# Fitting a nanobody to a Panacea domain

How can one binder satisfy both a greasy, aromatic helical face and a neighbouring strand flanked by acidic side chains? That is the problem posed by this site on a Panacea domain-containing protein from Synergistales. All structures and binding effects here are computed predictions, not experimental findings.

Target: MASVLDVAKYILEKCGPLSAMKLQKLVYYSQAWSLVWDDEPLFDEEIEAWANGPVVRQLYEVHKGKFKVDSDMIDGRSDVLTKDQRETIDAVCEFYSKKNAKSSAT

Starting nanobody: QVQLQESGGGLVQAGGSLRLSCAASGNTFSDSVFGWYRQAPGKERELVAGILGAGLTKYADSVKGRFTISRDNAKNTVYLQMNSLKPEDTAVYYCAVVSLGGGLPSTLYRYWGQGTQVTVSS

Predicted starting complex, target first:
């Protein structure tokens, strides 16, 4: 079973540096998409409902007090993710990357 | 707590169309992930279509080009438009949502509806 840190590291390697809020949201989307499409979680850490959105506490402990997060800050291993897990995360990241670029064009 | 109610099932002739609705109530986020599943007699439940937020969709190969999943966030409702129906589409159709549980321990839950029967006659 991958950890949330493994997933977050992969997201940051794929997407580049992100705000802490966007990282937490992409982690949430990736987990939720995996449960629906693959019928399995990516990680076992719990997701909490905080005032500003879903948060995984173990990931928060890495980025607390910081606005931006890059892959060097994450003590995880993206190479433990399976092909199917990476495809799930890729779909989420690509969709939200394209959505942001489209919004910026206007 | 999230509650889901499916509607729109029924008996239809092959080649016909049906539109299923899934009304969600309770604490759902606008970015929740919904899925439509089906279970034919003697078979395992299978995913038919999924939608993340307002736009990322994915379909089982068996329904591509015939079924469309969509979401109306203002009504907190997810739809499955089923066109060109075949007898092999006969099943109980279930809506599911993945969301954080209100008032439960902090965990991500998949909530299921009660199901709606779709029967396609030849």
């Amino acid at each position: 079973m991958a950890s949330v840190l493994d997933v977050a590291k992969y997201i940051l390697e794929k997407c580049g540096p992100l705000s802490a809020m966007k990282l937490q949201k992409l982690v949430y989307y990736s987990q939720a998409w995996s449960l629906v499409w693959d019928d399995e979680p990516l990680f076992d850490e719990e997701i909490e409902a905080w005032a500003n959105g879903p948060v995984v506490r173990q990931l928060y402990e890495v980025h607390k007090g910081k606005f931006k997060v890059d892959s060097d800050m994450i003590d995880g291993r993206s190479d433990v993710l399976t092909k199917d897990q990476r495809e799930t995360i890729d779909a989420v990241c690509e969709f939200y990357s394209k959505k942001n670029a489209k919004s910026s064009a206007t | 707590q999230v509650q889901l109610q499916e509607s729109g099932g029924g008996l239809v002739q092959a080649g016909g169309s049906l539109r299923l609705s899934c009304a969600a109530s309770g604490n759902t986020f606008s970015d929740s992930v919904f899925g439509w599943y089906r279970q034919a007699p003697g078979k395992e439940r299978e995913l038919v279509a999924g939608i993340l937020g307002a736009g990322l969709t994915k379909y089982a190969d068996s329904v591509k080009g015939r079924f469309t999943i969509s979401r109306d966030n203002a009504k907190n409702t997810v739809y499955l438009q089923m066109n060109s129906l075949k007898p092999e589409d006969t099943a109980v159709y279930y809506c599911a949502v993945v969301s954080l549980g209100g008032g439960l321990p902090s965990t991500l839950y998949r909530y299921w509806g009660q199901g709606t029967q779709v029967t396609v006659s030849s």

Numbering is sequential along each chain. Mutations are always in the binder, and each candidate is built on and compared with the working design, the best so far.

## G35F, K58W, L100M

Q: Binder Gly35 grazes target Val36, Lys58 lies against target Trp33 and Trp37, and Leu100 contacts target Tyr28, Ile47 and Ala49. What happens to binding?

A: It likely goes down. Phe35 and Trp58 add aromatic contacts, but Met100 trades target Tyr28 for Pro54, and binder Leu56 shifts off target Trp33. The added bulk may displace existing packing.

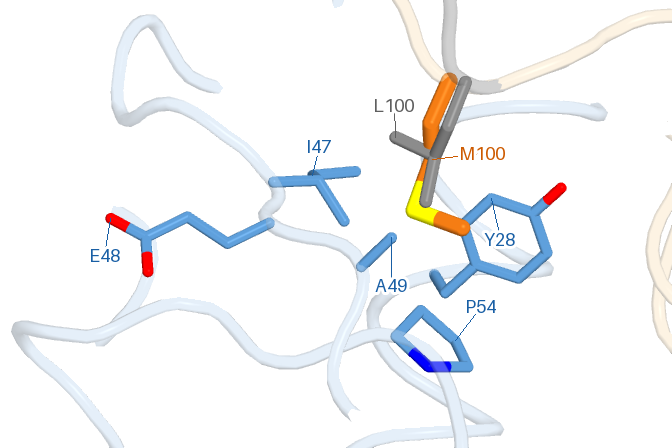
L100M near target Tyr28, Ile47 and Ala49, with the old side chain gray, the new orange and the target blue. These views use one predicted model apiece and draw its polar contacts as dashes; the description keeps to bonds found in a majority of the models.

## L100F, Y109R

Q: In CDR3, Leu100 sits between target Tyr28 and the strand, while Tyr109 has no steady partner. Do these mutations undermine the working design?

A: No, they are predicted to build on it, and both carry forward. Phe100 keeps leucine's contacts and adds target Glu48 and Pro54, while binder Ser106 gains a backbone hydrogen bond to target Ala49. Arg109 finds no steady partner here, so the ring filling this surface is the likelier, though unisolated, cause.

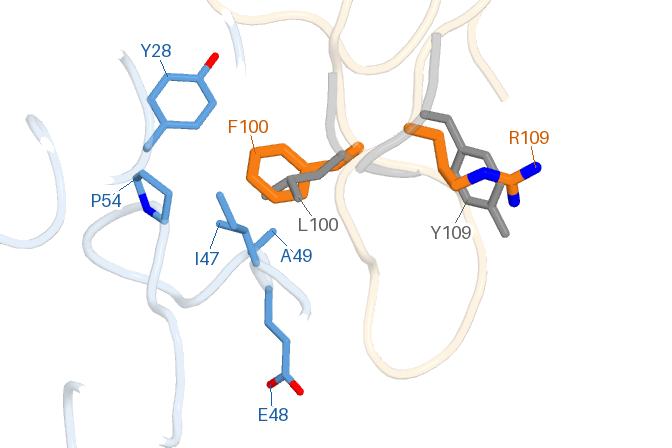
L100F and Y109R, with target Tyr28, Glu48 and Pro54.

## G50Y, L56F, Y59F

Q: In CDR2, Gly50 grazes target Trp33, Val36 and Trp37, Leu56 contacts target Trp33, Ala91 and Phe95, and Tyr59 brushes target Trp37. Are these mutations deleterious?

A: Yes, severely, in the model. Tyr50 hydrogen-bonds to target Trp33, but Phe56 loses target Ala91 and Phe59 has no steady contact. The rings may crowd the helical face.

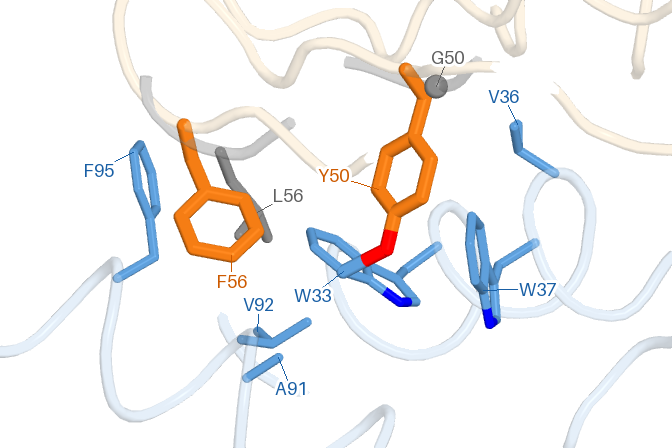
L56F and G50Y near target Trp33, Trp37 and Phe95.

## G35M, G55V, S106E

Q: Binder Gly35 and Gly55 skim target Val36 and Phe95 respectively, and Ser106 bonds to target Ala49. Is this candidate an improvement or a liability?

A: It's a large predicted liability. Each new side chain packs against the old residue's neighbour, yet binder Tyr37 loses its hydrogen bond to target Val36. Met35 may wedge the surfaces apart.

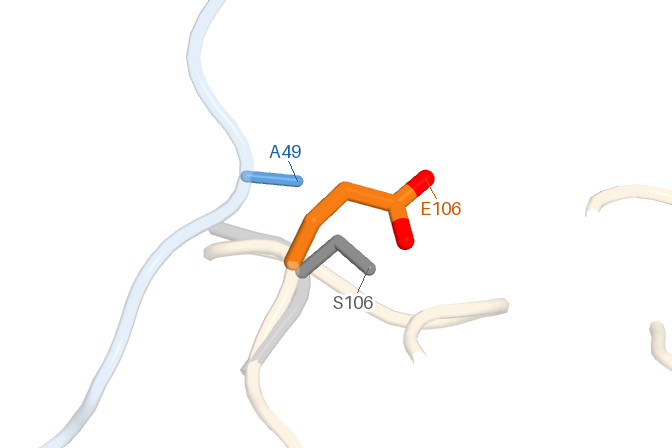
S106E beside target Ala49.

## D31V, L56R, L108F

Q: Binder Asp31 hydrogen-bonds to target Tyr29, Leu56 covers target Trp33, and Leu108 touches target Tyr28 and pairs backbones with Ile47. Does this candidate represent an improvement?

A: No, a steep predicted regression. Val31 cannot make aspartate's bond, and Arg56 exchanges hydrophobic packing for a salt bridge to target Glu94. Phe108 reaches further along the helix, but the backbone bonds to target Ile47 and Ala49 vanish, suggesting CDR3 is pulled off the strand.

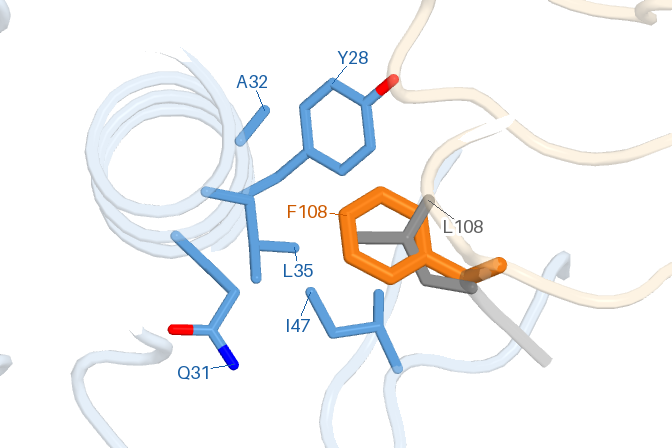
L108F among target Tyr28, Leu35 and Ile47.

## S32R, F34I, T107S

Q: Binder Ser32 and Phe34 are marginal to target Tyr28 and Val36, while Thr107 rests on target Glu46. Do these mutations improve binding?

A: No, predicted binding is far worse. Ser107 hydrogen-bonds to target Glu46, but Arg32 and Ile34 lack steady contacts and the bond to target Ala49 disappears. Altered support for the loops is one possible cause.

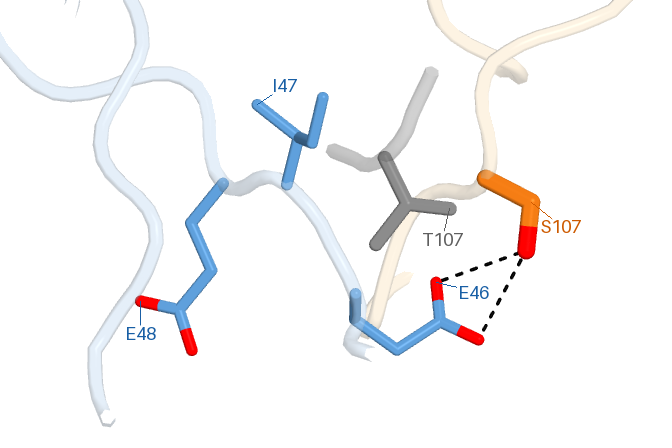
T107S beside target Glu46.

## S30D, V33A, S106G

Q: Binder Ser30 has no steady partner, Val33 meets target Ala32, Trp33 and Val36, and Ser106 bonds to target Ala49. What happens to binding?

A: It likely goes up, and all three join the working design. Asp30 remains unpartnered, Ala33 gives up target Trp33, and Gly106 keeps the backbone bond. The contacts don't explain the gain, though smaller residues may ease the fit.

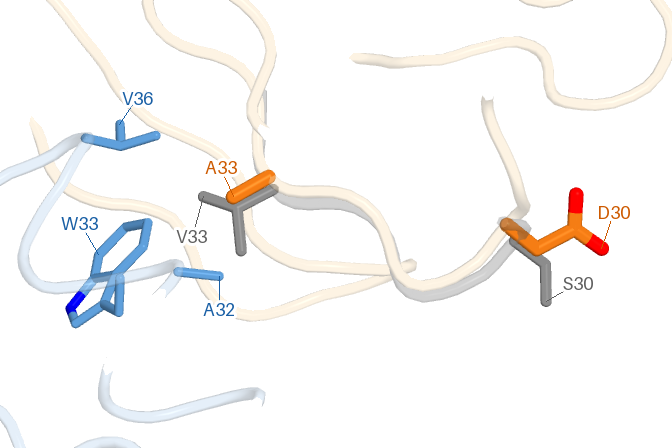
V33A and S30D, with target Ala32, Trp33 and Val36.

## I51Y, G106V

Q: Binder Ile51 only brushes target Trp33, and Gly106 pairs with target Ala49. Do these mutations undermine the working design?

A: Yes, the model says they do. Tyr51 gains nothing, and although Val106 keeps the bond and adds packing, binder Phe100 loses target Tyr28. A branched side chain may distort CDR3.

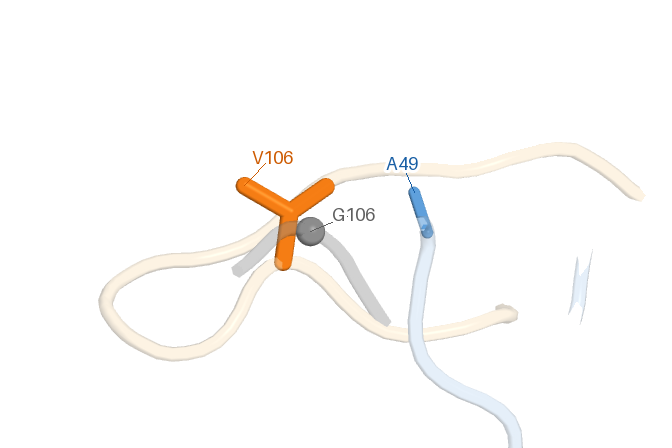
G106V beside target Ala49.

## F100P, P105E, G106T

Q: Binder Phe100 spans target Tyr28 and the strand, Pro105 rests on target Glu48, and Gly106 bonds to target Ala49. Is this candidate deleterious?

A: Yes, heavily so by prediction. Pro100 loses the ring's contacts, Glu105 approaches the like-charged target Glu46, and Thr106 touches target Glu48 instead. Both backbone bonds to the strand go, so lost packing and repulsion probably compound.

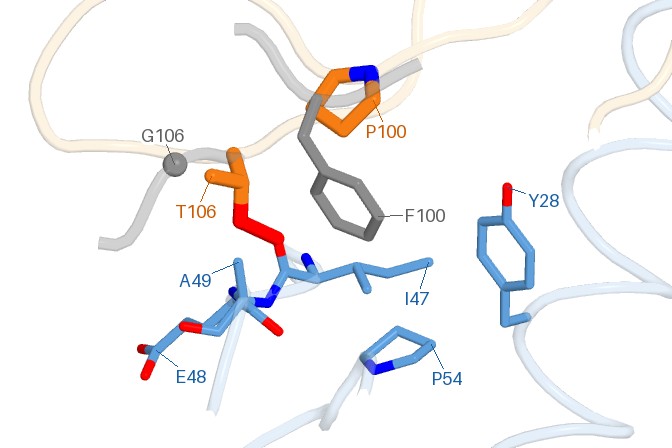
F100P and G106T near target Tyr28, Glu48 and Ala49.

## L52F, T107G

Q: Binder Leu52 nestles against target Tyr29 and Trp33, and Thr107 against target Glu46. Do these mutations help, or are they a liability?

A: They are a major computed liability. Phe52 adds target Phe95, but Gly107 nearly leaves target Glu46, and CDR3 loses hold of target Glu48 and Ala49. Glycine may loosen the loop here.

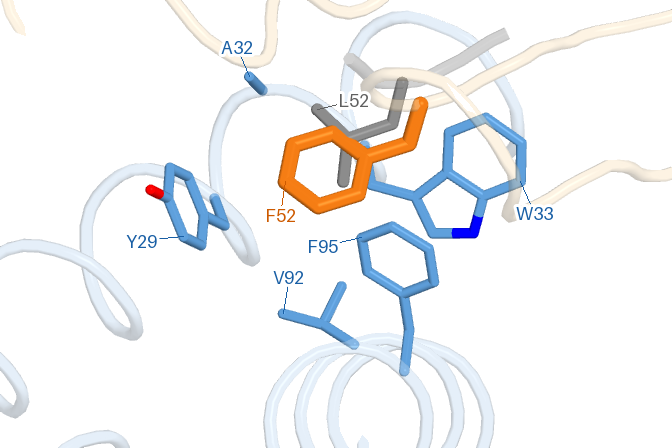
L52F among target Tyr29, Trp33 and Phe95.

## G50H, G106S

Q: Binder Gly50 lies just off target Trp33, Val36 and Trp37, and Gly106 bonds to target Ala49. Is this candidate an improvement?

A: No, a large predicted regression. His50 presses on the helix, the binder shifts, and Ser106 loses the strand bond. Serine made that bond in an earlier working design, so crowding by histidine is the stronger suspect.

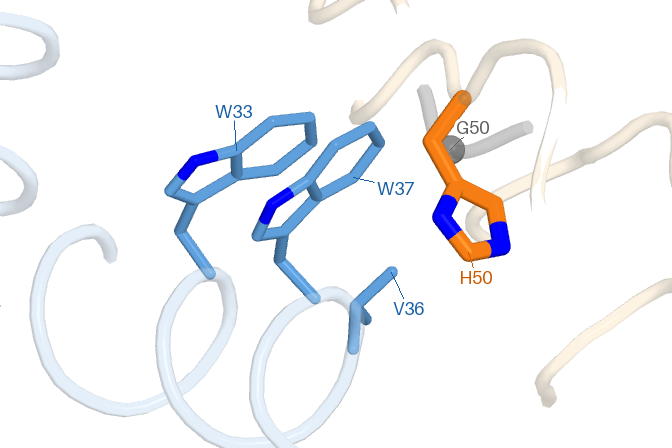
G50H against target Trp33, Val36 and Trp37.

## D31E, L108F

Q: Binder Asp31 now makes polar contacts with target Lys25, Tyr28 and Tyr29, and Leu108 pairs with target Ile47. Do these mutations improve binding?

A: No, they weaken predicted binding. The longer Glu31 keeps only target Tyr29. Phe108 again gains helix contacts as both strand bonds disappear, apparently a poor exchange.

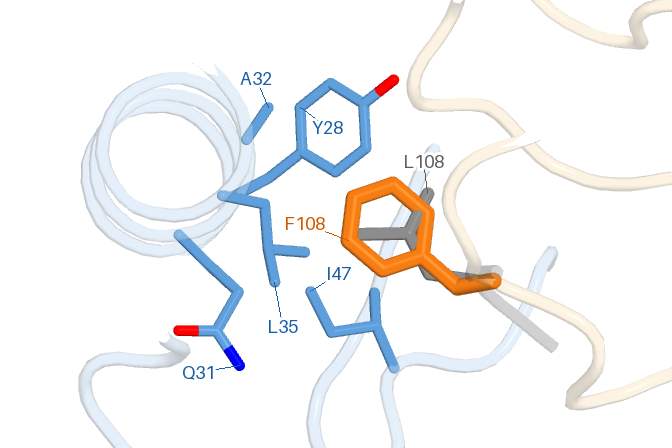
L108F near target Ala32, Leu35 and Ile47.

## L52F, K58I, R109S

Q: Binder Leu52 contacts target Tyr29 and Trp33, Lys58 lies along target Trp33 and Trp37, and Arg109 now salt-bridges to target Glu46. What happens to binding?

A: It likely falls sharply. Phe52 again reaches target Phe95 and Ile58 retains both tryptophans, but Ser109 loses the salt bridge. Removing positive charge from an acidic site may contribute, as may the bulkier Phe52.

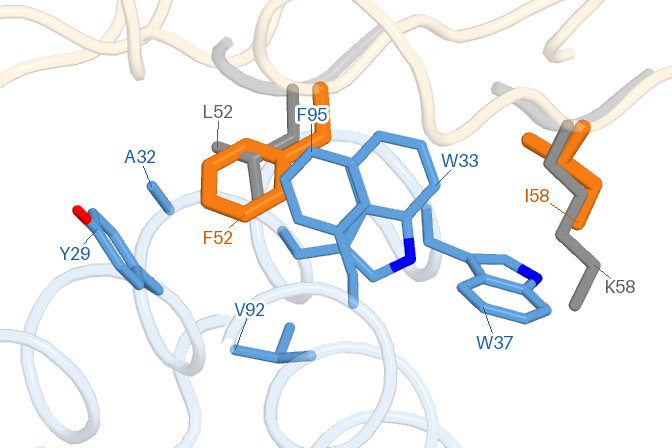
L52F and K58I near target Trp33, Trp37 and Phe95.

## G50I, Y59E, P105R

Q: Binder Gly50 and Tyr59 skim the helix around target Trp37, and Pro105 sits on target Glu48. Do these mutations undermine the working design?

A: Yes, greatly, in the prediction. Arg105 forms salt bridges with target Glu46 and Glu48, and Glu59 stays marginal. Ile50 presses on the helix, while the bond to target Ala49 moves from binder Gly106 to Leu104. Crowding and a rearranged loop may outweigh the charge pairing.

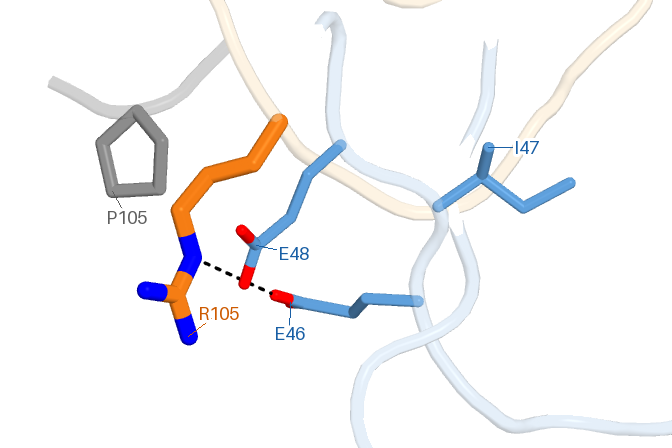
P105R near target Glu46 and Glu48, with the old binder overlaid on the new pose.

## Y59N, R109E, R110D

Q: Binder Tyr59 brushes target Trp37, Arg109 pairs with target Glu46, and Arg110 engages target Asp39 and the Leu35 backbone. Are these mutations deleterious?

A: Yes, strongly, as modelled. Asn59 stays peripheral, both salt bridges and both strand bonds vanish, and Asp110 faces target Asp39. Charge repulsion is the likely reason.

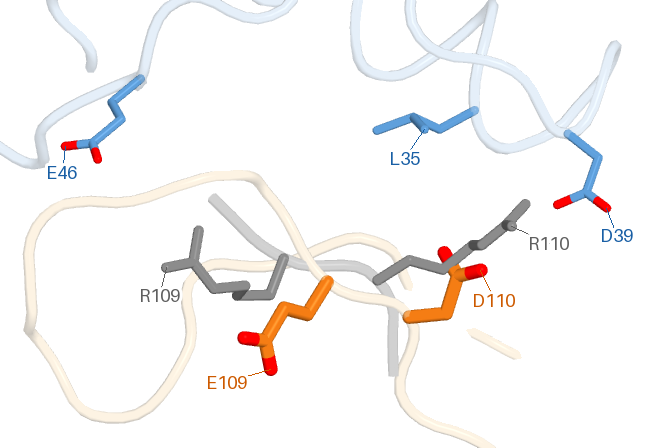
R110D and R109E near target Leu35, Asp39 and Glu46.

## D31M, G35A, L108F

Q: Binder Asp31 salt-bridges to target Lys25, Gly35 grazes target Val36, and Leu108 pairs with target Ile47. Is this candidate an improvement or a liability?

A: It's a serious predicted liability. Met31 packs broadly but forfeits the salt bridge, Ala35 adds nothing, and the strand bonds again vanish. Phe108 is suspect, though it is never tried without a mutation at Asp31.

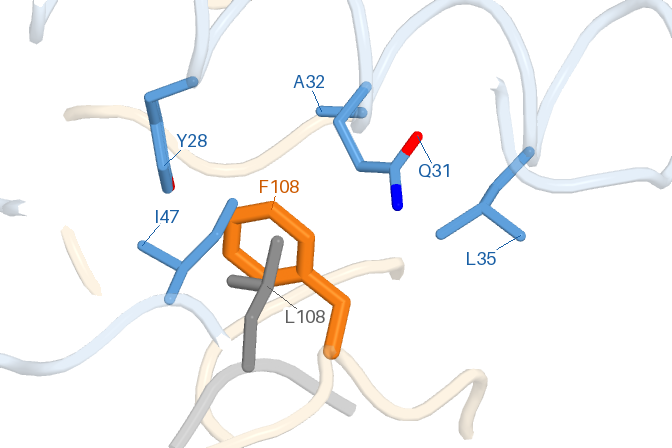
L108F among target Gln31, Leu35 and Ile47.

## G55S, T107L

Q: Binder Gly55 skims target Phe95, and Thr107 rests on target Glu46. Does this candidate represent an improvement?

A: Yes, a predicted improvement, and both mutations carry forward. The partners are unchanged, leaving the cause unclear. Leucine may better cover the nonpolar stem of target Glu46.

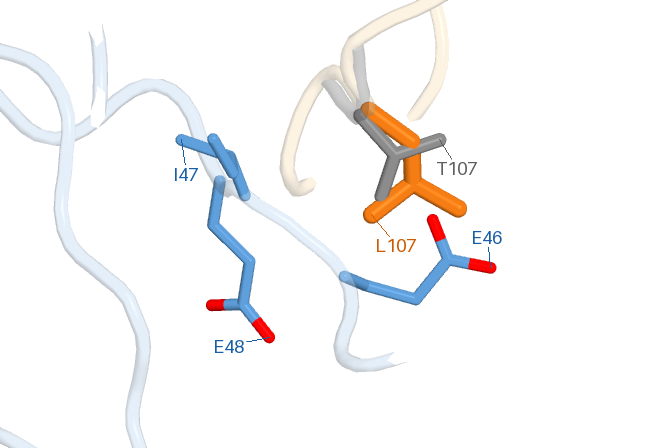
T107L beside target Glu46.

## F29S, S32A, L107I

Q: Binder Phe29 and Ser32 only graze target Tyr28, and Leu107 lies on target Glu46. Do these mutations improve binding?

A: No, they are roughly neutral in the model, so the working design stands. Ser29 and Ala32 stay marginal, and Ile107 adds target Glu48. Either aliphatic side chain seems acceptable at 107.

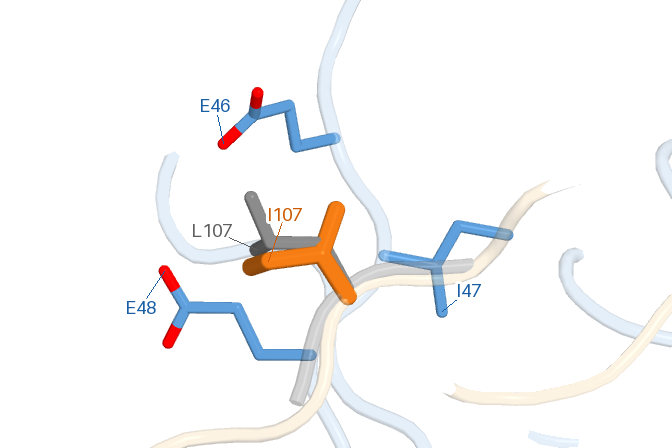
L107I near target Glu46 and Glu48.

## What this target wants

The best design carries S30D, V33A, G55S, L100F, S106G, T107L and Y109R. It is predicted to bind far better than the start, with a confidently modelled interface.

Final nanobody: QVQLQESGGGLVQAGGSLRLSCAASGNTFDDSAFGWYRQAPGKERELVAGILGASLTKYADSVKGRFTISRDNAKNTVYLQMNSLKPEDTAVYYCAVVSFGGGLPGLLRRYWGQGTQVTVSS

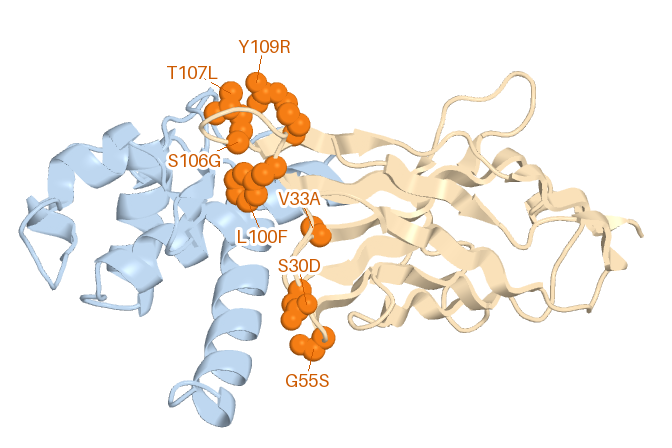
The final complex, target pale blue and binder pale orange, with mutated side chains as orange spheres.

On the helical face, the predictions favor binder Leu52, Leu56 and Lys58 against the target's aromatics, a small residue at 33, and glycine at 35 and 50. Binder Asp31 supplies a short polar link to target Tyr29.

Along the strand, they favor an aromatic ring at binder position 100, an aliphatic side chain at 107, and Gly106 and Leu108 pairing backbones with target Ala49 and Ile47. Binder Arg109 and Arg110 complement target Glu46 and Asp39.

Most of these preferences are inferred from grouped mutations. The predictions disfavor bulk at binder positions 35 and 50, acidic CDR3 residues facing the target's carboxylates, and extra packing bought at the cost of the strand's backbone bonds.